# Shaping a minibinder against a YlbF family regulator

The target, a YlbF family regulator from Sporosarcina thermotolerans: MMMTDEWMSIIEKAETLSDMILSSEIINEYRRANHAVYSDKLLAKAIYDFTNMKERYEEVQRFGRYHPDYKTVMKDIRIQKRNLDMNEQIAALRIAENDVQNLLNEVSAIIAKSVSDSVKAPAGDGFFTDSSCGGGCGSGGSCSCSA

The starting binder, 94 residues long: SDALSSLIDLLRFFSSSGDTPKQARPIVKRLAELQKELARLAAHASDDEKEEIAAIVLKVLFKKVFPIFDDDDPPPPPPPRRVRRIFDDDDDDD

Modelled complex:
């Protein structure tokens, strides 16, 4: 597509729309929730430690029950996850992330449909979610296309 | 039609998330205007150009949203392209 005046007008409107979205309460709530979590140094460290434990868990999982640390790692990751899941700021951040993801998915679908046929709209597959497997198989057995 | 229904759903989503109608309606209106202009441009575009148009517009729309995840907080694990930050409660027993 050439860089015509019509195209530049579309790009300018897209930038203005982006600014308007950034001022929405959905985005403001995400900013507040993210700040509440990561400005708390103990909570940020707990998230970091849990992320490292997940990597350890995957390593132990490849060896299975024969790994000498299997029971300890399985217990520790459950304790760390439970502590994070009980944290109200993390719960608020998870909700805010989901709301942002839903917003981005809806806008992406609208833009893709306005331009392309329904057959070619795979872009914008989610930034925060694993629901991208909804098209293939999301759950066992009844593999519902929940989307 | 489907496009109008999607815009109405988006307006309701903003309202349920705490935006007032004064905040939400201009966003949905601008998106609807952009949607119409894109459809007009795409009607004259080849299939390859259509894909490029959508990709560029989505990049412009979301490039500012990505930096908000880096605002103020340098230590967080980055939200990569497809990650849910923590497990989705698959392991919630015990």
């Amino acid at each position: 597509m050439m860089m015509t005046d019509e195209w530049m007008s579309i790009i300018e409107k897209a930038e203005t729309l982006s600014d308007m979205i950034l001022s929405s309460e959905i985005i403001n709530e995400y900013r507040r929730a993210n700040h509440a979590v990561y400005s708390d140094k103990l909570l940020a460290k707990a998230i970091y430690d849990f992320t490292n434990m997940k990597e350890r868990y995957e390593e132990v999982q490849r060896f299975g029950r024969y790994h000498p640390d299997y029971k300890t790692v399985m217990k520790d990751i459950r304790i760390q996850k439970r502590n994070l899941d009980m944290n109200e700021q993390i719960a608020a951040l998870r909700i805010a992330e989901n709301d942002v993801q839903n917003l981005l998915n809806e806008v992406s679908a609208i833009i893709a449909k306005s331009v392309s046929d329904s057959v070619k709209a795979p872009a914008g597959d989610g930034f925060f979610t694993d629901s991208s497997c909804g098209g293939g198989c999301g759950s066992g057995g009844s593999c519902s296309c929940s989307a | 039609s489907d496009a109008l229904s999607s815009l109405i759903d988006l307006l309701r989503f903003f309202s349920s998330s705490g935006d007032t109608p004064k905040q939400a309606r201009p966003i949905v209106k601008r998106l609807a205007e952009l949607q119409k202009e894109l459809a007009r441009l795409a009607a004259h575009a080849s299939d390859d150009e259509k894909e490029e148009i959508a990709a560029i517009v989505l990049k412009v729309l979301f490039k500012k949203v990505f930096p908000i995840f880096d605002d103020d907080d340098p230590p967080p694990p980055p939200p990569p392209r497809r990650v849910r930050r923590i497990f989705d409660d698959d392991d919630d027993d015990d």

The site is largely helical and hydrophobic. Binder helix 1 lies against target I26, L103 and I110, helix 2 runs along target I10, L17 and I111, and helix 3 stretches from target W7 to L104. A tail rich in proline and charged residues follows.

Nothing here is measured: all structures and binding effects are computational predictions. Each step applies several swaps to the baseline, the best design so far, and only a predicted improvement is carried forward.

## Contacts across the helices

Step 1. Could F13N/L34F/P80R boost affinity for the target?

Prediction: No, it likely reduces binding sharply. Binder F13 rests on target I26, D99, N102 and L103, whereas the small, polar asparagine holds no stable contact. F34 keeps the leucine's partners and adds target K13, while R80 only grazes the target. The binder shifts, and the lost aromatic ring is a plausible cause.

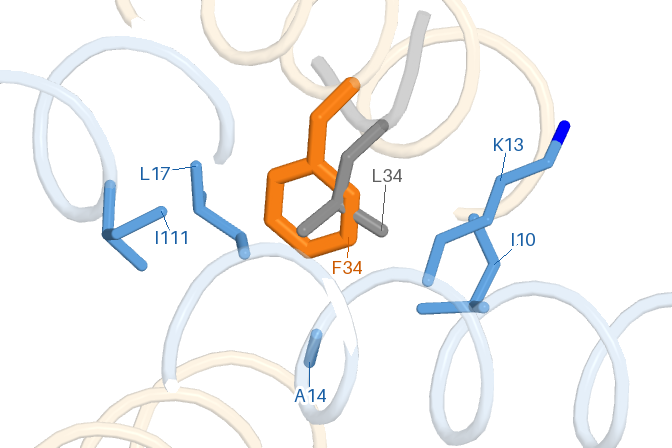
L34F beside target I10, K13, A14 and I111, with the old side chain gray, the new one orange and target residues blue. The close-ups each come from a single predicted structure, whose polar contacts are dashed; some don't hold up in repeat predictions, and the text doesn't count them.

Step 2. Is Q35E/K64P/R81N expected to improve, impair or maintain binding?

Prediction: It likely impairs binding severely, leaving no reliable placement for the binder. In the baseline, Q35 touches target S114 and K64 forms a salt bridge with target D19. Proline removes that charge and may also distort helix 3.

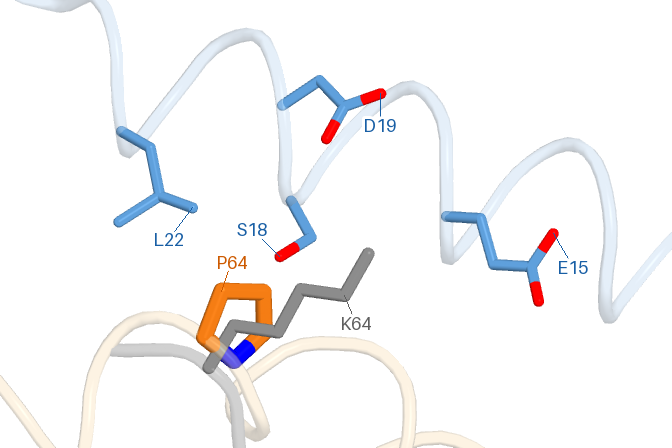
K64P near target E15, S18, D19 and L22.

Step 3. How would binding shift if the binder took on L10Q/E37I/L61K?

Prediction: It would likely weaken greatly, with no trustworthy complex emerging. Binder L61 normally sits among target A14, L17 and I111, where a charged lysine is probably costly to bury. The other swaps could contribute too.

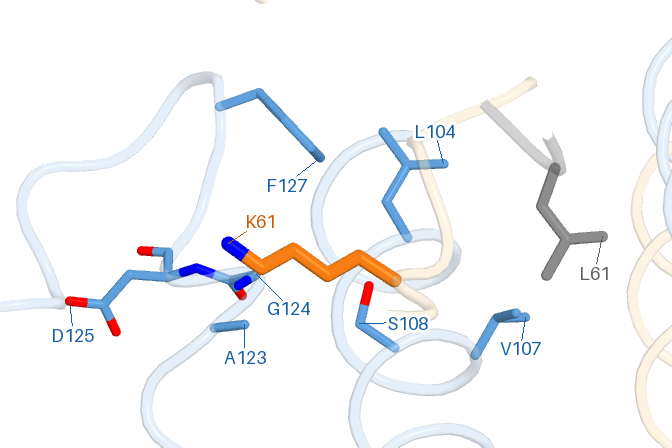
L61K laid onto the baseline pose, near target L104, V107, S108 and F127.

Step 4. Is the E51D/I68E/D73E variant predicted to strengthen or weaken binding?

Prediction: It is predicted to weaken it greatly. Binder I68 leans on target Y30, but glutamate loses that hydrophobic contact. Neither D51 nor E73 engages the target. The binder also moves, drawing its F13 off target I26 and D99.

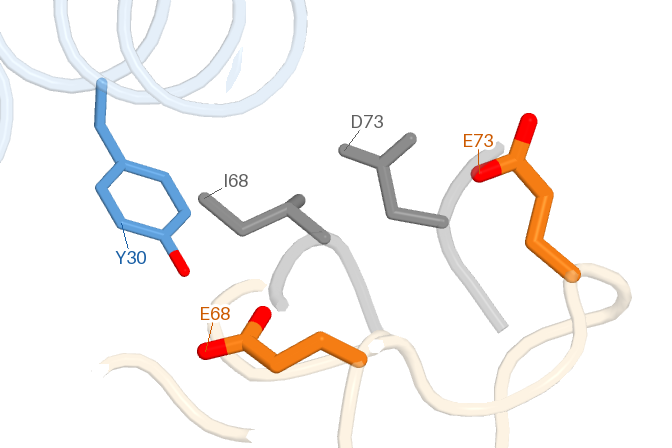
I68E and D73E with target Y30, the old binder laid onto the new pose.

## Helix 2 and its neighbors

Step 5. Could Q35M/E37N/L38I raise affinity?

Prediction: No, binding likely stays level, so the baseline stands. M35 adds target I110, N37 still touches target I10, and I38 keeps the leucine's partners while reaching target S114. These extra contacts bring no evident benefit.

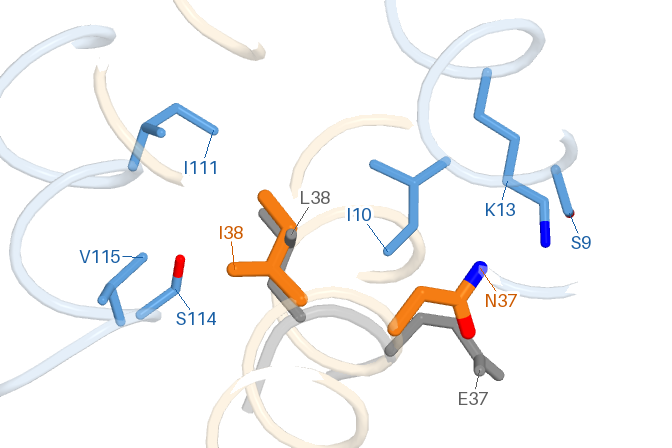
L38I and E37N beside target I10, K13, I111, S114 and V115.

Step 6. Should L31M/K50I/K64Y improve, impair or maintain binding?

Prediction: It likely impairs binding heavily, and no dependable pose is found. The swaps disturb binder L31, nestled among target L17, V107, I110 and I111, and binder K50, next to target V115. Tyrosine also cannot form the salt bridge to target D19, a possible link with step 2.

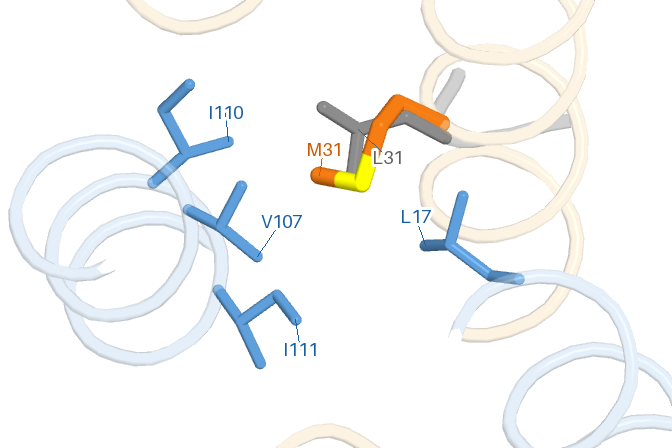
L31M among target L17, V107, I110 and I111.

Step 7. How would binding respond to L41K/V57A/R84F?

Prediction: It would probably not shift, and the baseline is retained. K41 preserves the leucine's contacts with target W7 and I10 and adds a salt bridge to target E6. The smaller A57 loses target W7, and F84 stays unengaged. Gains and losses may cancel.

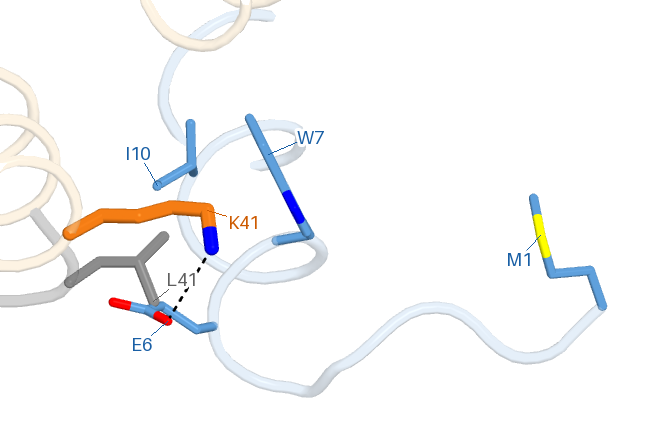
L41K beside target E6, W7 and I10.

Step 8. Is L41M/E51D/L61Q predicted to strengthen or weaken binding?

Prediction: It is predicted to weaken it drastically, with no credible binding arrangement. Methionine is a mild change at binder position 41, and E51 has no stable target partner. Suspicion falls on Q61, which, like the earlier lysine, brings a polar group to a hydrophobic patch.

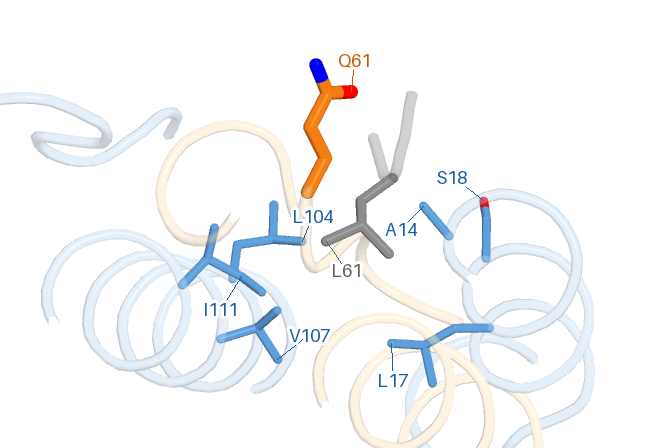
L61Q laid onto the baseline pose, near target A14, L17, V107 and I111.

## Around target I110, and out to the tail

Step 9. Could L7P/E49G/E51D boost affinity?

Prediction: No, binding likely stays about the same, leaving the baseline in place. P7 touches target I110 as the leucine does, and binder L10 joins it while binder S6 lets go. G49 and D51 have no lasting target contact. Tolerated here, E51D seems an unlikely cause of the earlier drops.

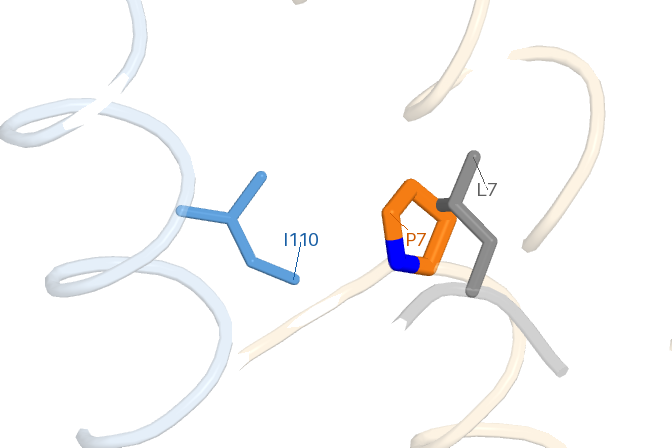
L7P beside target I110.

Step 10. Would L31R/F66H/P79R be expected to improve, impair or maintain binding?

Prediction: It likely impairs binding severely, and the binder's position becomes uncertain. Arginine brings charge to the nonpolar surroundings of binder L31, probably a poor match. Histidine also replaces binder F66, the partner of target F127, so the blame may be shared.

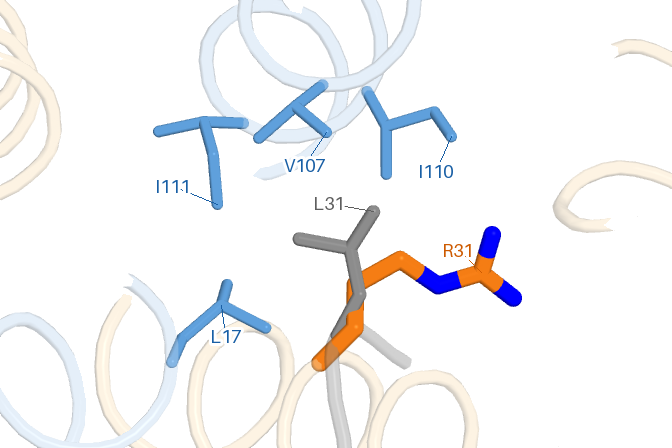
L31R among target L17, V107, I110 and I111.

Step 11. How would binding change with S17D/I68L/P80M?

Prediction: It would likely weaken. Binder S17 touches target I26, whereas D17 lies near target D99 and may be repelled by it. L68 trades target Y30 for target I27. M80 picks up target Y30 and E97, apparently without compensating.

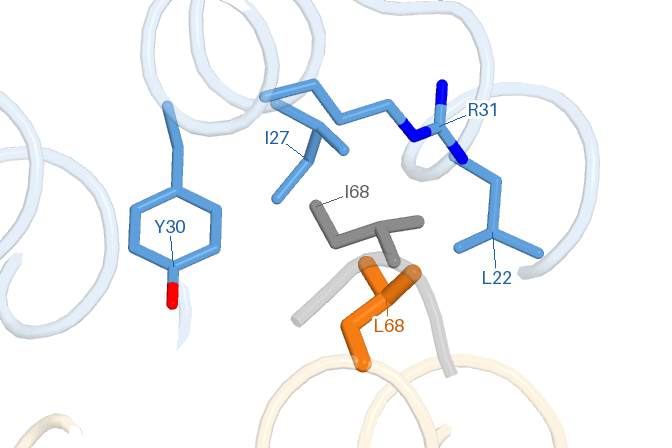
I68L near target L22, I27, Y30 and R31.

Step 12. Is the F13N/L31M/V57W variant predicted to strengthen or weaken binding?

Prediction: It is predicted to weaken it greatly, with no reliable docking. The ring at binder position 13 is gone again and L31 is altered. Tryptophan may also crowd the space binder V57 occupies by target W7 and I111.

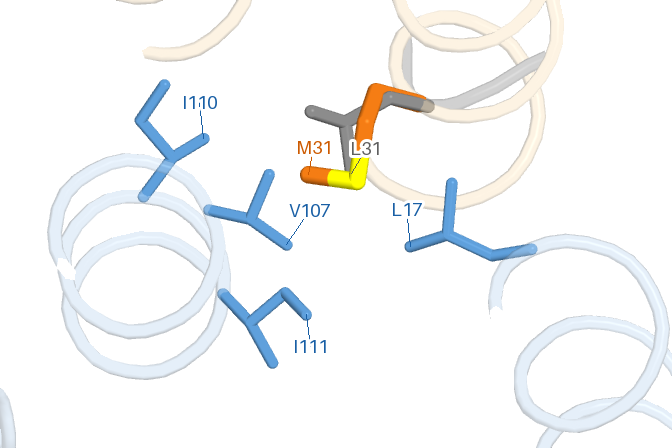
L31M with target L17, V107, I110 and I111.

Step 13. Could L31M/D73Y/R84W increase affinity?

Prediction: No, it likely reduces binding. M31 keeps target L17, V107 and I110 but loses I111. Y73 finds no stable partner, while W84 meets target L84, I90 and R94. The binder shifts, and its F13 leaves target D99 and N102, so the new tail contacts may come at helix 1's expense.

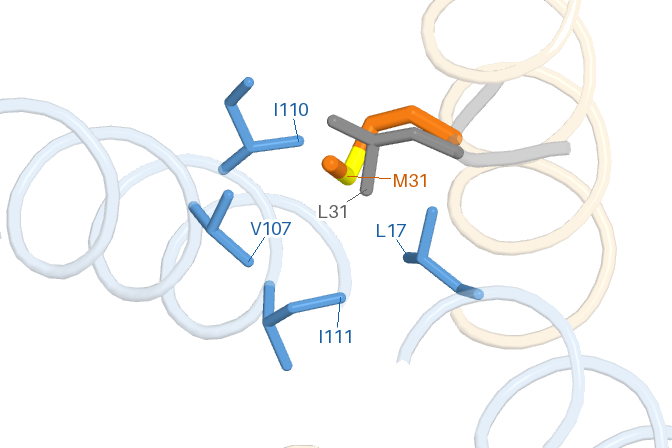
L31M next to target L17, V107, I110 and I111.

## Near target W7, I10 and I26

Step 14. Is I27T/A42M/V57I expected to improve, impair or maintain binding?

Prediction: It likely impairs binding heavily, and no convincing pose remains. Threonine offers target M20 less hydrophobic surface than binder I27 does. M42 and I57 add bulk by target V115 and W7, respectively. Crowding is plausible, but no swap is isolated.

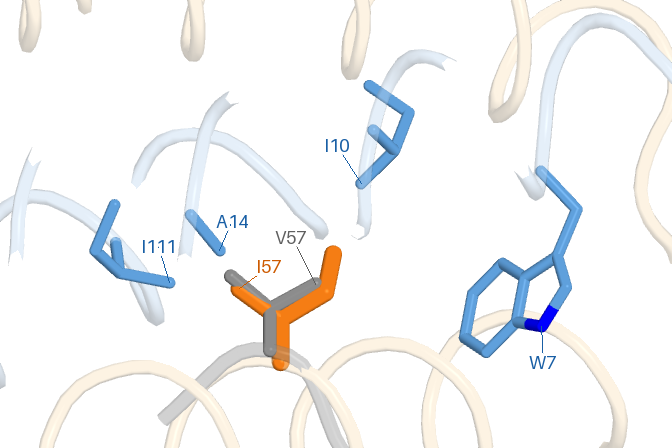
V57I among target W7, I10, A14 and I111.

Step 15. How would binding shift with E37I/K63M/V83A?

Prediction: It would likely weaken. I37 keeps target I10 and adds K13, while M63 and A83 remain unengaged. Elsewhere, binder E33 gains a salt bridge to target K13 and binder L61 loses target I111. These contacts do not clearly explain the decline.

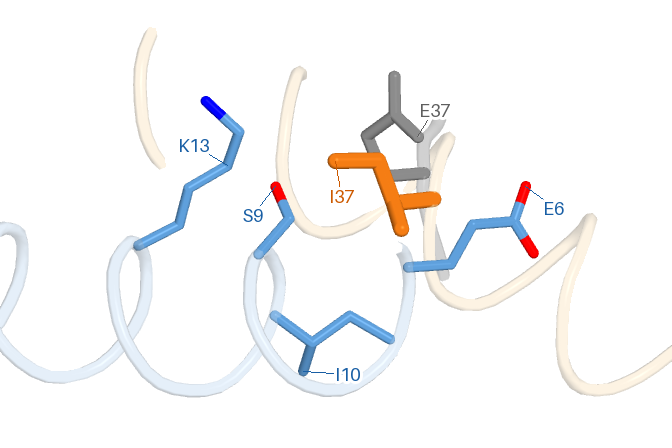
E37I near target E6, S9, I10 and K13.

Step 16. Is F14Y/I53V/R81N predicted to strengthen or weaken binding?

Prediction: It is predicted to weaken it substantially. Y14 forms hydrogen bonds with target D99 and N102 but gives up the phenylalanine's contacts with target S24 and L103. V53 keeps its partners, and N81 only brushes the target. The hydroxyl may pull helix 1 out of place, since binder F13 loses target I26 and D99.

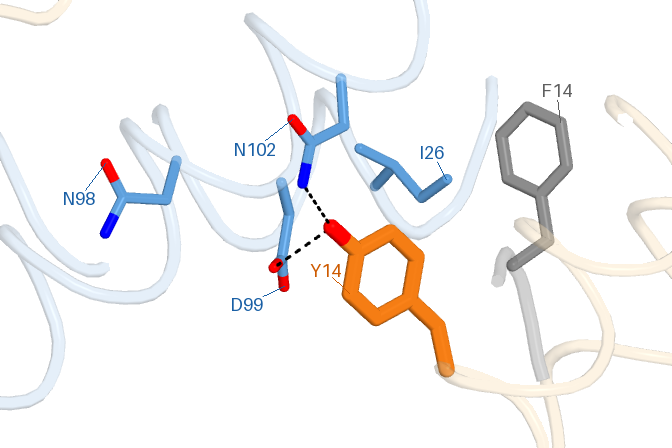
F14Y with target I26, D99 and N102, the old binder laid onto the new pose.

## Helix 3 near target S18 and L104

Step 17. Could T20S/E37S/L61F boost affinity?

Prediction: Yes, it likely boosts binding, and this variant becomes the baseline. F61 loses target A14 but keeps L17, I111 and the backbone hydrogen bond to S18, while spreading onto target I21, L104 and V107. S37 gains a hydrogen bond to target K13, and S20 has no stable contact. The larger ring plausibly fills the hydrophobic patch better, though the serines may help.

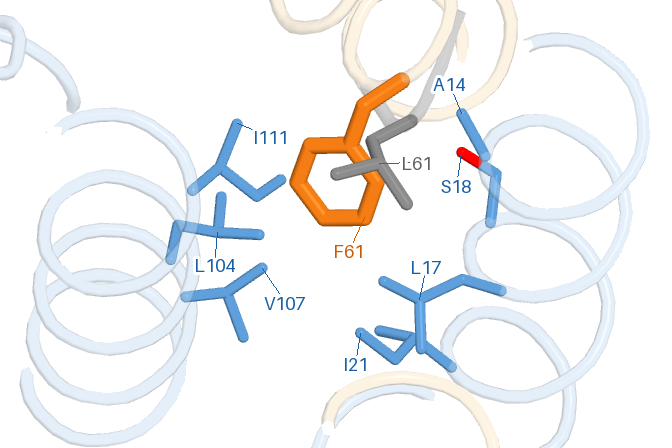
L61F among target L17, S18, I21, L104, V107 and I111.

Step 18. Should F62L/V65F/D92S improve, impair or maintain binding?

Prediction: It likely improves on the new baseline, and the swaps are kept. Binder V65 now touches only target L104, whereas F65 also reaches target S18, I21 and L22. L62 retains target L104 but releases S108 and F127, and S92 stays unengaged. The smaller leucine may make room for the new ring.

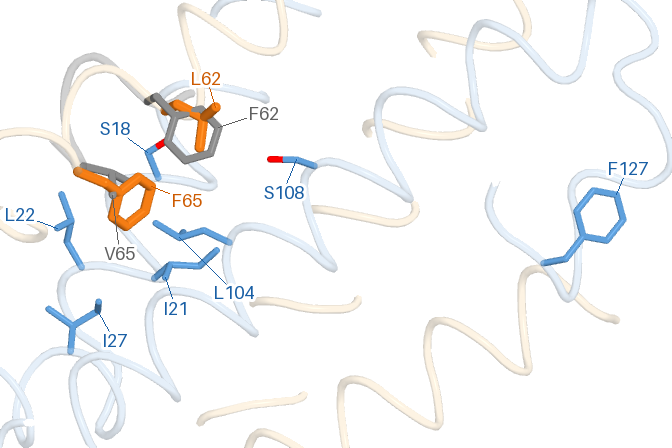
V65F and F62L near target S18, I21, L22, L104, S108 and F127.

## What the target wants

The best design overall, predicted to bind better than the start, carries T20S/E37S/L61F/F62L/V65F/D92S: SDALSSLIDLLRFFSSSGDSPKQARPIVKRLAELQKSLARLAAHASDDEKEEIAAIVLKVFLKKFFPIFDDDDPPPPPPPRRVRRIFDDDDSDD

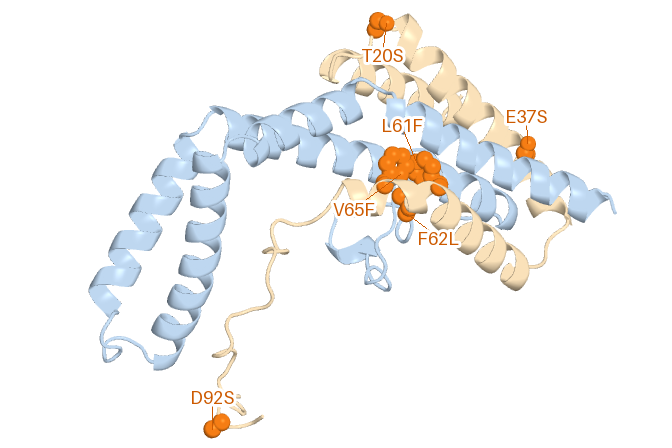
The final complex, with the target pale blue, the binder pale orange and side chains that differ from the start as orange spheres.

The predictions favor broad hydrophobic coverage, though the swaps come in groups and each position's role is inferred. Phenylalanines at binder positions 61 and 65, alongside L62, cover the patch around target I21 and L104. Binder F13 and F14 suit target I26 and L103, and binder L31 suits target L17, V107 and I110. Toward the edges, the predictions favor binder K64 opposite target D19 and a small polar side chain at binder position 37 by target K13.

They disfavor polar or charged side chains at binder positions 13, 31 and 61, tyrosine at 14, an acid at 17 or 68, and anything larger than valine at 57. Extra tail contacts show no predicted benefit, so the priority is to seat the helices well.